Student: What is the target, and where is its site?

Tutor: It is YqjC, a periplasmic protein from Yersiniaceae. The site is a helical surface toward the C-terminal end of the sequence, which may represent just one domain.

Student: These are the starting sequences, each numbered sequentially, with no antibody numbering scheme.

Target: MMLFRHSLLLVLPFAFSCALAQATATNGCEIKAKNIEQQIDYAKQHGNTHRVAGLETALKEVKTHCTEAALQAEQAQKVSQKQQKVAERQQELKDAQQTGDVEKIAKKQNKLAEAQHELKQLQAE

Nanobody binder: QVQLVESGGGLVQSGDSLRLSCTASGRTSSIVSMGWYRQAPGKRRELVADIVNGGITYYADSVKGRFTISRDNTKDTVYLQMNSLKPEDTAVYYCNAERGGTLELYWGKGTQVTVSS

Computed backbone of the complex, before any changes:
Amino acid sequence: MMLFRHSLLLVLPFAFSCALAQATATNGCEIKAKNIEQQIDYAKQHGNTHRVAGLETALKEVKTHCTEAALQAEQAQKVSQKQQKVAERQQELKDAQQTGDVEKIAKKQNKLAEAQHELKQLQAE
Amino acid sequence: QVQLVESGGGLVQSGDSLRLSCTASGRTSSIVSMGWYRQAPGKRRELVADIVNGGITYYADSVKGRFTISRDNTKDTVYLQMNSLKPEDTAVYYCNAERGGTLELYWGKGTQVTVSS
């Protein structure tokens, strides 16, 4: 215990955290609120007081109940569902390859590509 | 680990063309798709074009007929030919790659495209 030369060489965290900061810049709750605020402004300009009151209630609900954590959990569930679909398409392609049926193999390759594309779009949001 | 480097952005006039390129390096053999996304100020990042292994391509509706994605597998490079550019095409364009199996996404630093009227 007395031989620890813990000059904690400050292992400065690698700059990898810069990439993670990019991924977390999105604020879905703020976007939802801004969309409602835009509708409120339009309704006010047209004198629609019943619509303004309903939209202000909706805005309060978003500001009270929408959290970035809840949106991230919903996103994670959607990602998990798409990952499962990709795995199913991968298995279907594998099964088709065992048959040697060129037309069936091509069909399953296209279905797999479609599922991979959907997952990619969802993850890129 | 995959690294992506974009090039070809710039300032152009409405109606002009640009060609973006993106070269992947590192462990590229497991890449199953490469593509382009763009982000305008105050907006979410959106798909522009994607090319999957096997050559299947996807385009956003807003760019169909004007933009063409292609890939040179011998150089691990993807290209975006952008024709008939409009001011609404102004954005930072990000190259993207996805690895199979892990579903990991890799992003470039982005290249600015500015289209003036």
């Amino acid at each position: 215990m007395m031989l620890f030369r813990h000059s904690l060489l400050l292992v400065l965290p690698f700059a990898f955290s810069c990439a993670l900061a990019q991924a977390t810049a999105t604020n879905g709750c703020e976007i939802k609120a801004k969309n409602i605020e835009q509708q409120i402004d339009y309704a006010k300009q047209h004198g629609n007081t019943h619509r303004v009151a309903g939209l202000e209630t909706a805005l309060k609900e978003v500001k009270t109940h929408c959290t970035e954590a809840a949106l991230q959990a919903e996103q994670a569930q959607k990602v998990s569902q798409k990952q499962q679909k990709v795995a199913e398409r991968q298995q279907e392609l594998k099964d088709a390859q065992q048959t040697g049926d060129v037309e069936k193999i091509a069909k399953k390759q296209n279905k797999l590509a479609e599922a991979q594309h959907e997952l990619k779009q969802l993850q890129a949001e | 680990q995959v690294q992506l480097v974009e090039s070809g952005g710039g300032l152009v006039q409405s109606g002009d063309s640009l060609r973006l390129s993106c070269t992947a390096s590192g462990r590229t053999s497991s890449i199953v798709s490469m593509g382009w996304y763009r982000q305008a100020p105050g907006k979410r990042r959106e798909l522009v074009a994607d090319i999957v292994n096997g050559g299947i391509t996807y385009y956003a509706d807003s760019v169909k007929g004007r933009f063409t994605i292609s890939r040179d597998n011998t150089k691990d490079t993807v290209y975006l030919q952008m024709n008939s550019l409009k001011p609404e095409d102004t954005a930072v364009y990000y190259c993207n790659a996805e690895r199979g199996g892990t579903l990991e996404l890799y992003w470039g630093k982005g290249t600015q495209v500015t289209v003036s009227s």

Tutor: All structures and outcomes here come from computation, not from experiment. Each variant is built on the best design so far, the incumbent, and compared with it.

Student: What do I56R in the binder's CDR2 and L105F in its CDR3 do?

Tutor: The starting design has no reliable placement on the target, so neither old residue has assignable contacts. The variant ranks lower and is dropped. Its placement is also uncertain, leaving the loss unexplained.

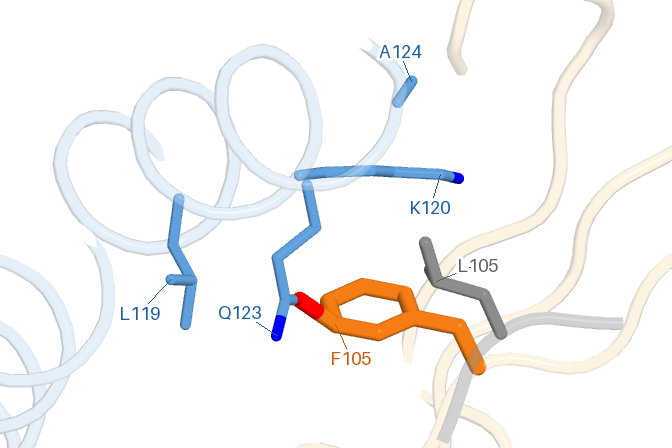
L105F is shown near target L119, K120, Q123 and A124, with the old side chain gray, the new one orange and target residues blue. Here and below, any dashes link polar atoms that lie close in one sampled model; the text follows the consensus of the predictions, so the two can differ.

Student: And Y58F in CDR2 with R99V in CDR3?

Tutor: Again, the old contacts are unknown. This is a better predicted binder and becomes the incumbent. A credible pose emerges, with F58 against target A113, E114 and H117, while V99 makes no consistent contact. Phenylalanine may suit that patch by having no hydroxyl to bury, but the two mutations cannot be credited separately.

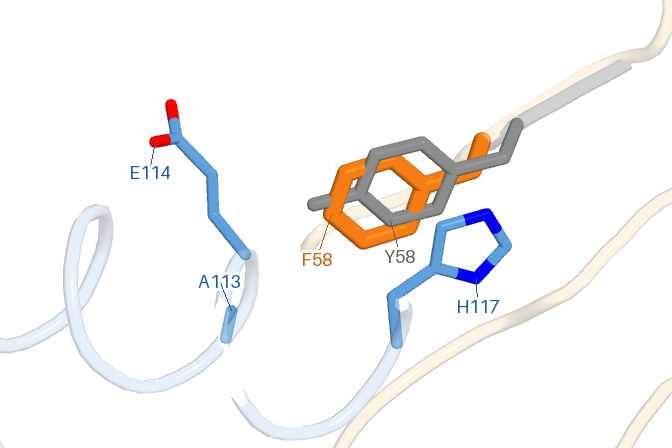
Y58F is shown with target A113, E114 and H117.

Student: What about M34T in CDR1 with F58L?

Tutor: M34 only grazes target K120, while F58 covers the patch just described. The pair brings a large predicted loss, and the pose becomes unreliable. Leucine may be a poor substitute for the flat ring, or threonine may disturb the nanobody's core.

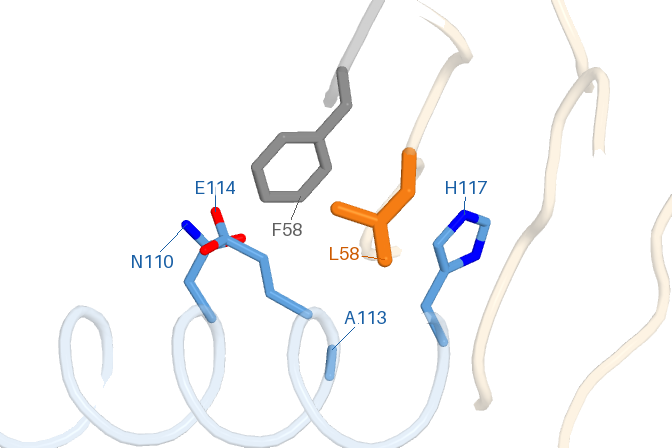
F58L is shown with target N110, A113, E114 and H117.

Student: How does S33K in CDR1 fare?

Tutor: S33 hydrogen-bonds to target K120. The variant ranks far lower, with no dependable pose. A long, positive side chain probably crowds and repels the target's lysine.

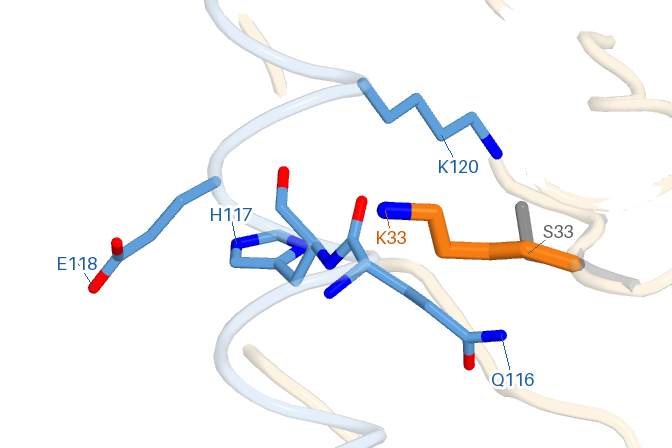
S33K is laid onto the earlier pose, with target Q116, H117, E118 and K120.

Student: Suppose G35R in CDR1 is combined with L103N in CDR3?

Tutor: G35 lightly brushes target K120. L103 rests against target Q83, and its backbone hydrogen-bonds to Q123. Together the mutations are predicted to be very harmful, and the binder's placement is lost. Arginine's bulk and charge near K120 are plausible causes, though this pair cannot prove it.

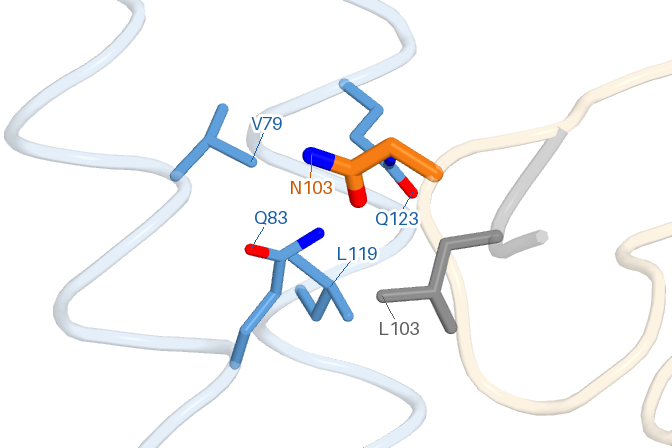
L103N is laid onto the earlier pose, with target V79, Q83, L119 and Q123.

Student: What happens with L105Q?

Tutor: L105 lies against target Q123 and A124. Glutamine makes a poorer predicted binder, without a trustworthy pose. Leucine's compact, nonpolar shape probably fits this part of the helix better than a polar amide.

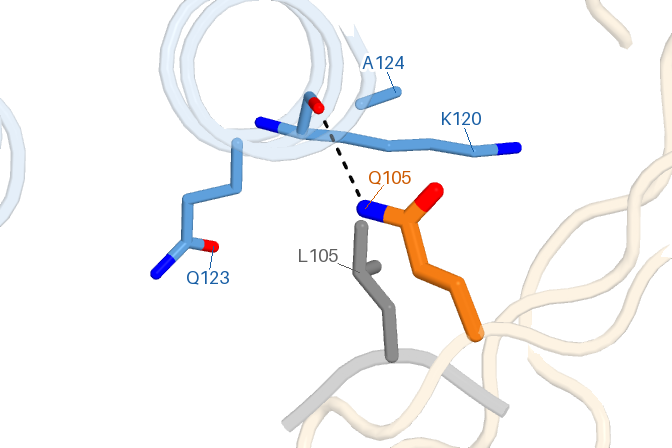
L105Q is shown with target K120, Q123 and A124.

Student: And D50T in CDR2?

Tutor: D50 touches target H117 and K120, hydrogen-bonding to the histidine and forming a salt bridge with the lysine. The predicted loss is large, and no clear pose remains. Threonine can hydrogen-bond, but the negative charge it lacks is probably important.

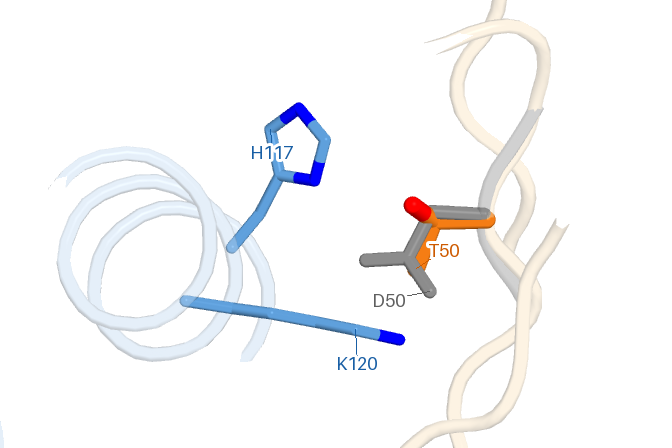
D50T is laid onto the earlier pose, with target H117 and K120.

Student: How about G35N with L105P?

Tutor: The glycine sits at the edge of target K120, and the leucine meets Q123 and A124. This variant ranks much lower and cannot be placed with confidence. Asparagine may crowd the lysine, and proline may distort CDR3; either could be responsible.

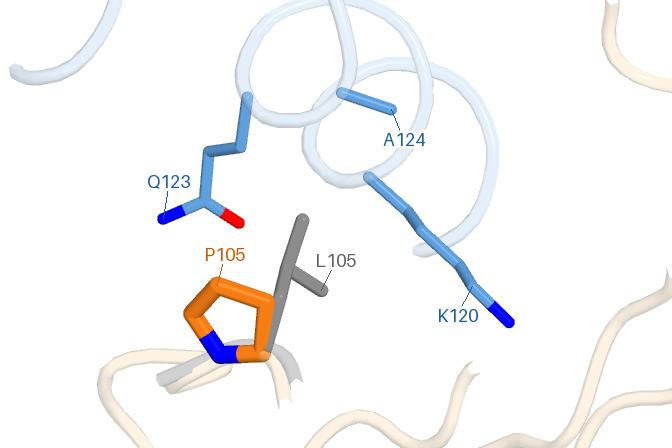
L105P is laid onto the earlier pose, with target K120, Q123 and A124.

Student: What does G35S do alone?

Tutor: It adds a small side chain where glycine scarcely reaches target K120. It is predicted to be harmful. S35 touches and hydrogen-bonds to K120, and binder Y37 also meets that lysine. However, D50 loses its close packing with H117 and K120, and L105 leaves A124. Even serine seems to take up room the interface needs, so an added hydrogen bond need not help.

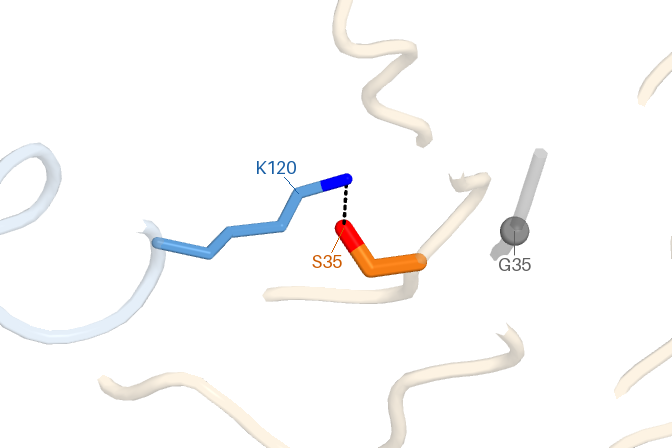
G35S is shown with target K120.

Student: And L103G?

Tutor: L103 meets target Q83, and its backbone bonds to Q123. Glycine gives a predicted gain and joins the incumbent. The bond to Q123 survives, and the backbone of binder T102 now hydrogen-bonds to Q83. Removing the side chain may let the loop settle closer.

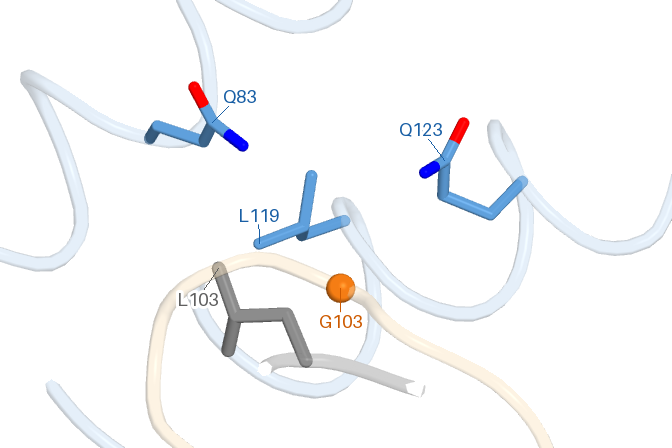
L103G is shown with target Q83, L119 and Q123.

Student: What comes of S33N?

Tutor: The serine's contact is its hydrogen bond to target K120. Asparagine ranks lower. It keeps that bond and also presses against the lysine, so the contacts do not readily explain the loss. The position may simply favor a smaller residue.

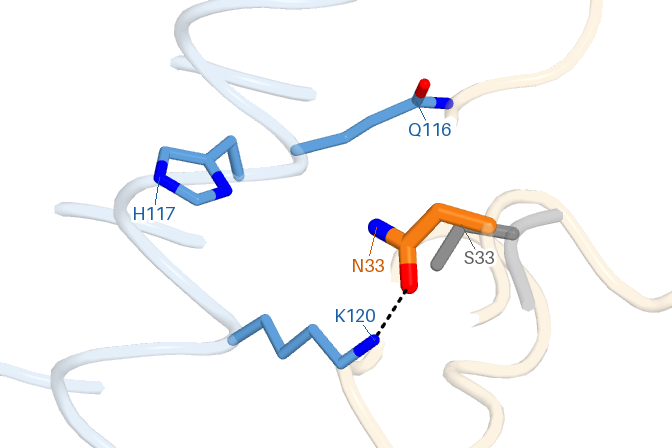
S33N is shown with target Q116, H117 and K120.

Student: How does D50E compare?

Tutor: Aspartate engages target H117 and K120 through a hydrogen bond and a salt bridge. Glutamate yields a poorer predicted binder. It preserves those interactions, but the pose shifts. Binder Y37 and L47 reach target E125, and L47 meets Q121, while V52 and I56 leave A113 and N96 loses its packing against K120. The extra methylene probably forces the binder to move to keep the salt bridge.

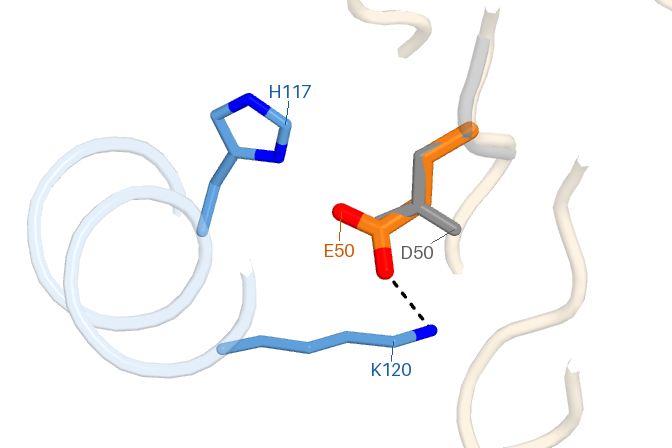
D50E is shown with target H117 and K120, the old binder laid onto the new pose.

Student: And D50I?

Tutor: That replaces the same partner of H117 and K120 with a hydrocarbon. It is predicted to be very harmful, leaving no credible pose. Both uncharged replacements lose heavily, whereas glutamate keeps a pose, which suggests that charge matters most and length refines the fit.

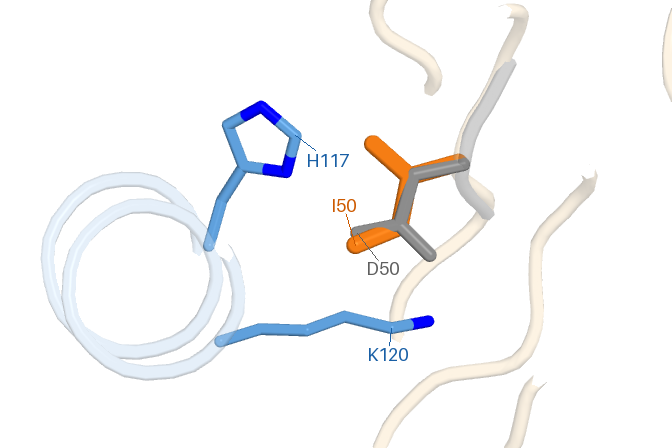
D50I is laid onto the earlier pose, with target H117 and K120.

Student: What about S33E with V52Y in CDR2?

Tutor: S33 bonds to target K120, and V52 sits against A113. The result is a much poorer predicted binder of uncertain placement. Glutamate could attract the lysine, but either new side chain may be too large for its space.

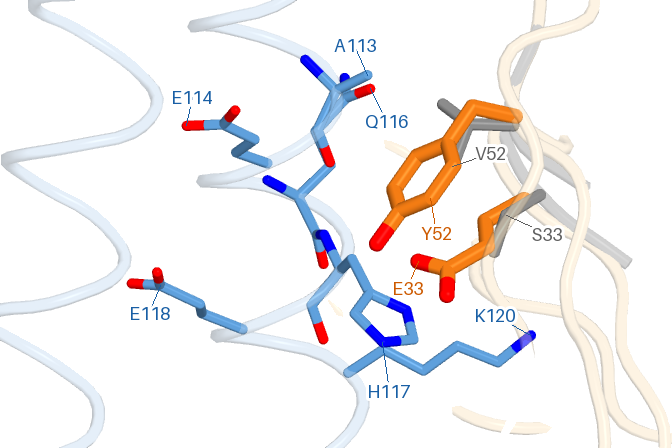
S33E and V52Y are laid onto the earlier pose, with target A113, E114, Q116, H117, E118 and K120.

Student: What does I56P change?

Tutor: I56 touches target N110 and A113. Proline is predicted to be harmless, ranking about the same, so the incumbent stays. P56 keeps A113 but not N110, and binder G103 loses its bond to Q123. Binder Y37 and L47 gain contact with target E125, and L47 with Q121. These exchanges may roughly cancel.

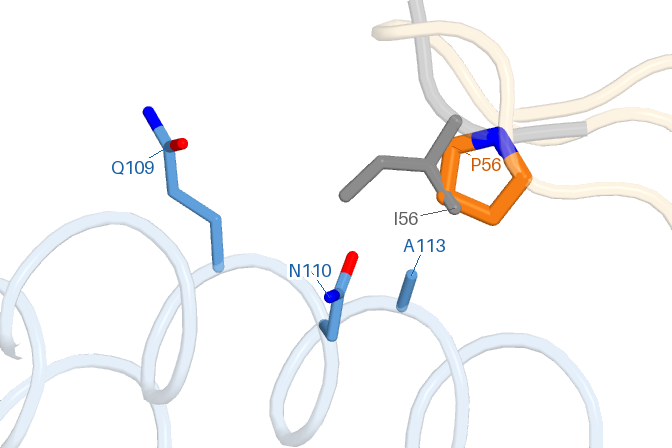
I56P is shown with target Q109, N110 and A113.

Student: And N96D in CDR3?

Tutor: N96 lies against target K120 and hydrogen-bonds to it. The mutation brings a predicted loss. D96 forms a salt bridge in place of that bond, and binder L47 gains contact with target Q121. With D50 already pairing with the lysine, another carboxylate may cost more in burial and repulsion than it returns.

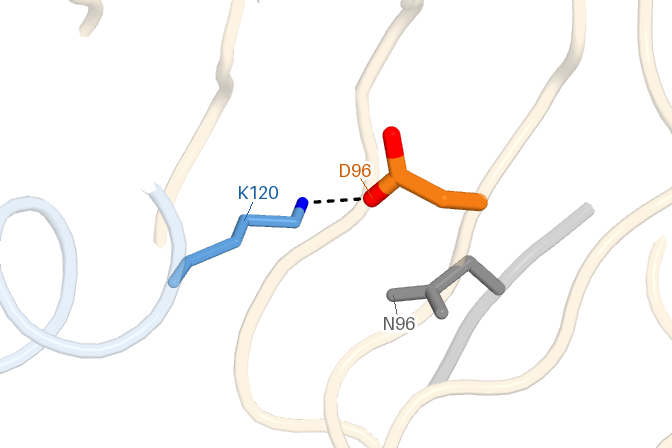
N96D is shown with target K120.

Student: How does E98A in CDR3 fare?

Tutor: E98 rests against target K120 without forming a salt bridge. Alanine ranks higher and is carried forward. It only just reaches the lysine, and the backbone bond to target Q123 passes from binder G103 to T102. Shedding an unpaired charge, or simply some bulk, may let the loop sit better.

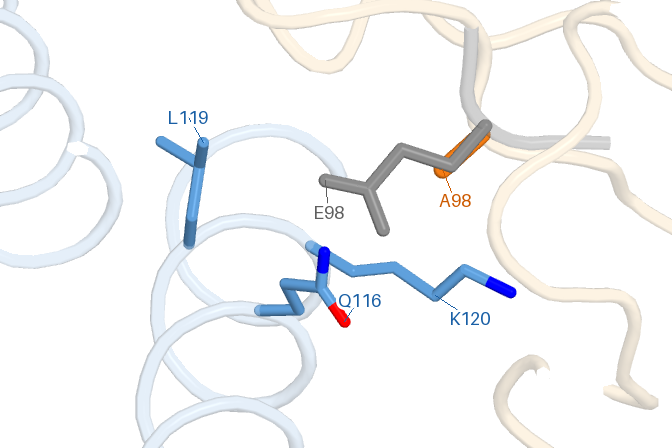
E98A is shown with target Q116, L119 and K120.

Student: And G35P?

Tutor: G35 has only its slight contact with target K120. Proline ranks far lower, and the pose is no longer dependable. It may fill needed space or disrupt the binder's strand. Every variant replacing this glycine loses, consistent with there being little room.

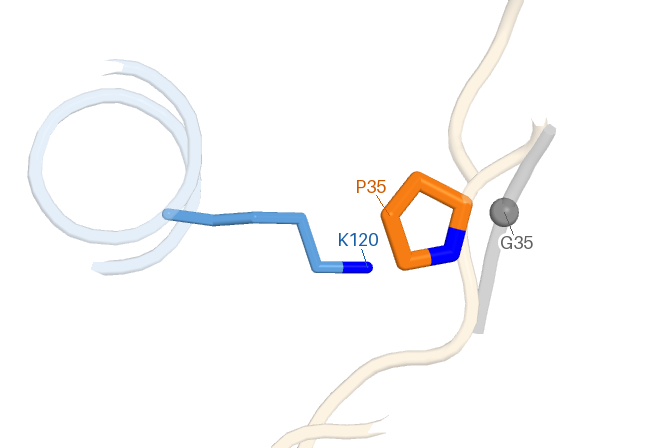
G35P is laid onto the earlier pose, with target K120.

Student: Which design is best overall?

Tutor: The one carrying Y58F, R99V, L103G and E98A. It ranks far above the start, though its predicted interface is only moderately confident.

Its sequence is: QVQLVESGGGLVQSGDSLRLSCTASGRTSSIVSMGWYRQAPGKRRELVADIVNGGITFYADSVKGRFTISRDNTKDTVYLQMNSLKPEDTAVYYCNAAVGGTGELYWGKGTQVTVSS

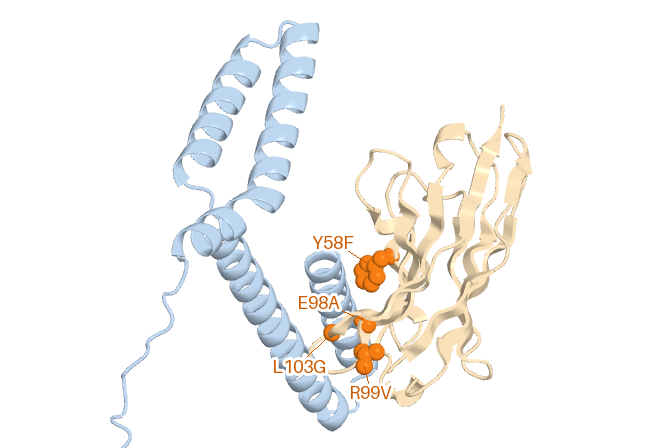
The final complex shows the target in pale blue, the binder in pale orange and side chains that differ from the start as orange spheres.

Student: So what does this target want from a binder?

Tutor: The predictions favor a close fit around target K120. Binder D50 supplies a short, negative side chain that pairs with it and hydrogen-bonds to H117. Small S33 and neutral N96 add hydrogen bonds to the lysine, while G35 and A98 appear to leave it room.

On one side, the modelled interface uses nonpolar residues: binder F58 against target A113, E114 and H117, and V52 and I56 against A113, with proline tolerated at 56. On the other, binder L105 covers target K120, Q123 and A124, and the backbone of T102 bonds to Q83 and Q123, with glycine favored at 103. Framework residues Y37, R45 and W107 meet target A124, and L47 meets H117, though no variant tests them.

The predictions argue against removing or lengthening the acid at binder position 50, enlarging 33 or 35, putting glutamine at 105, and crowding target K120 with additional charges of either sign.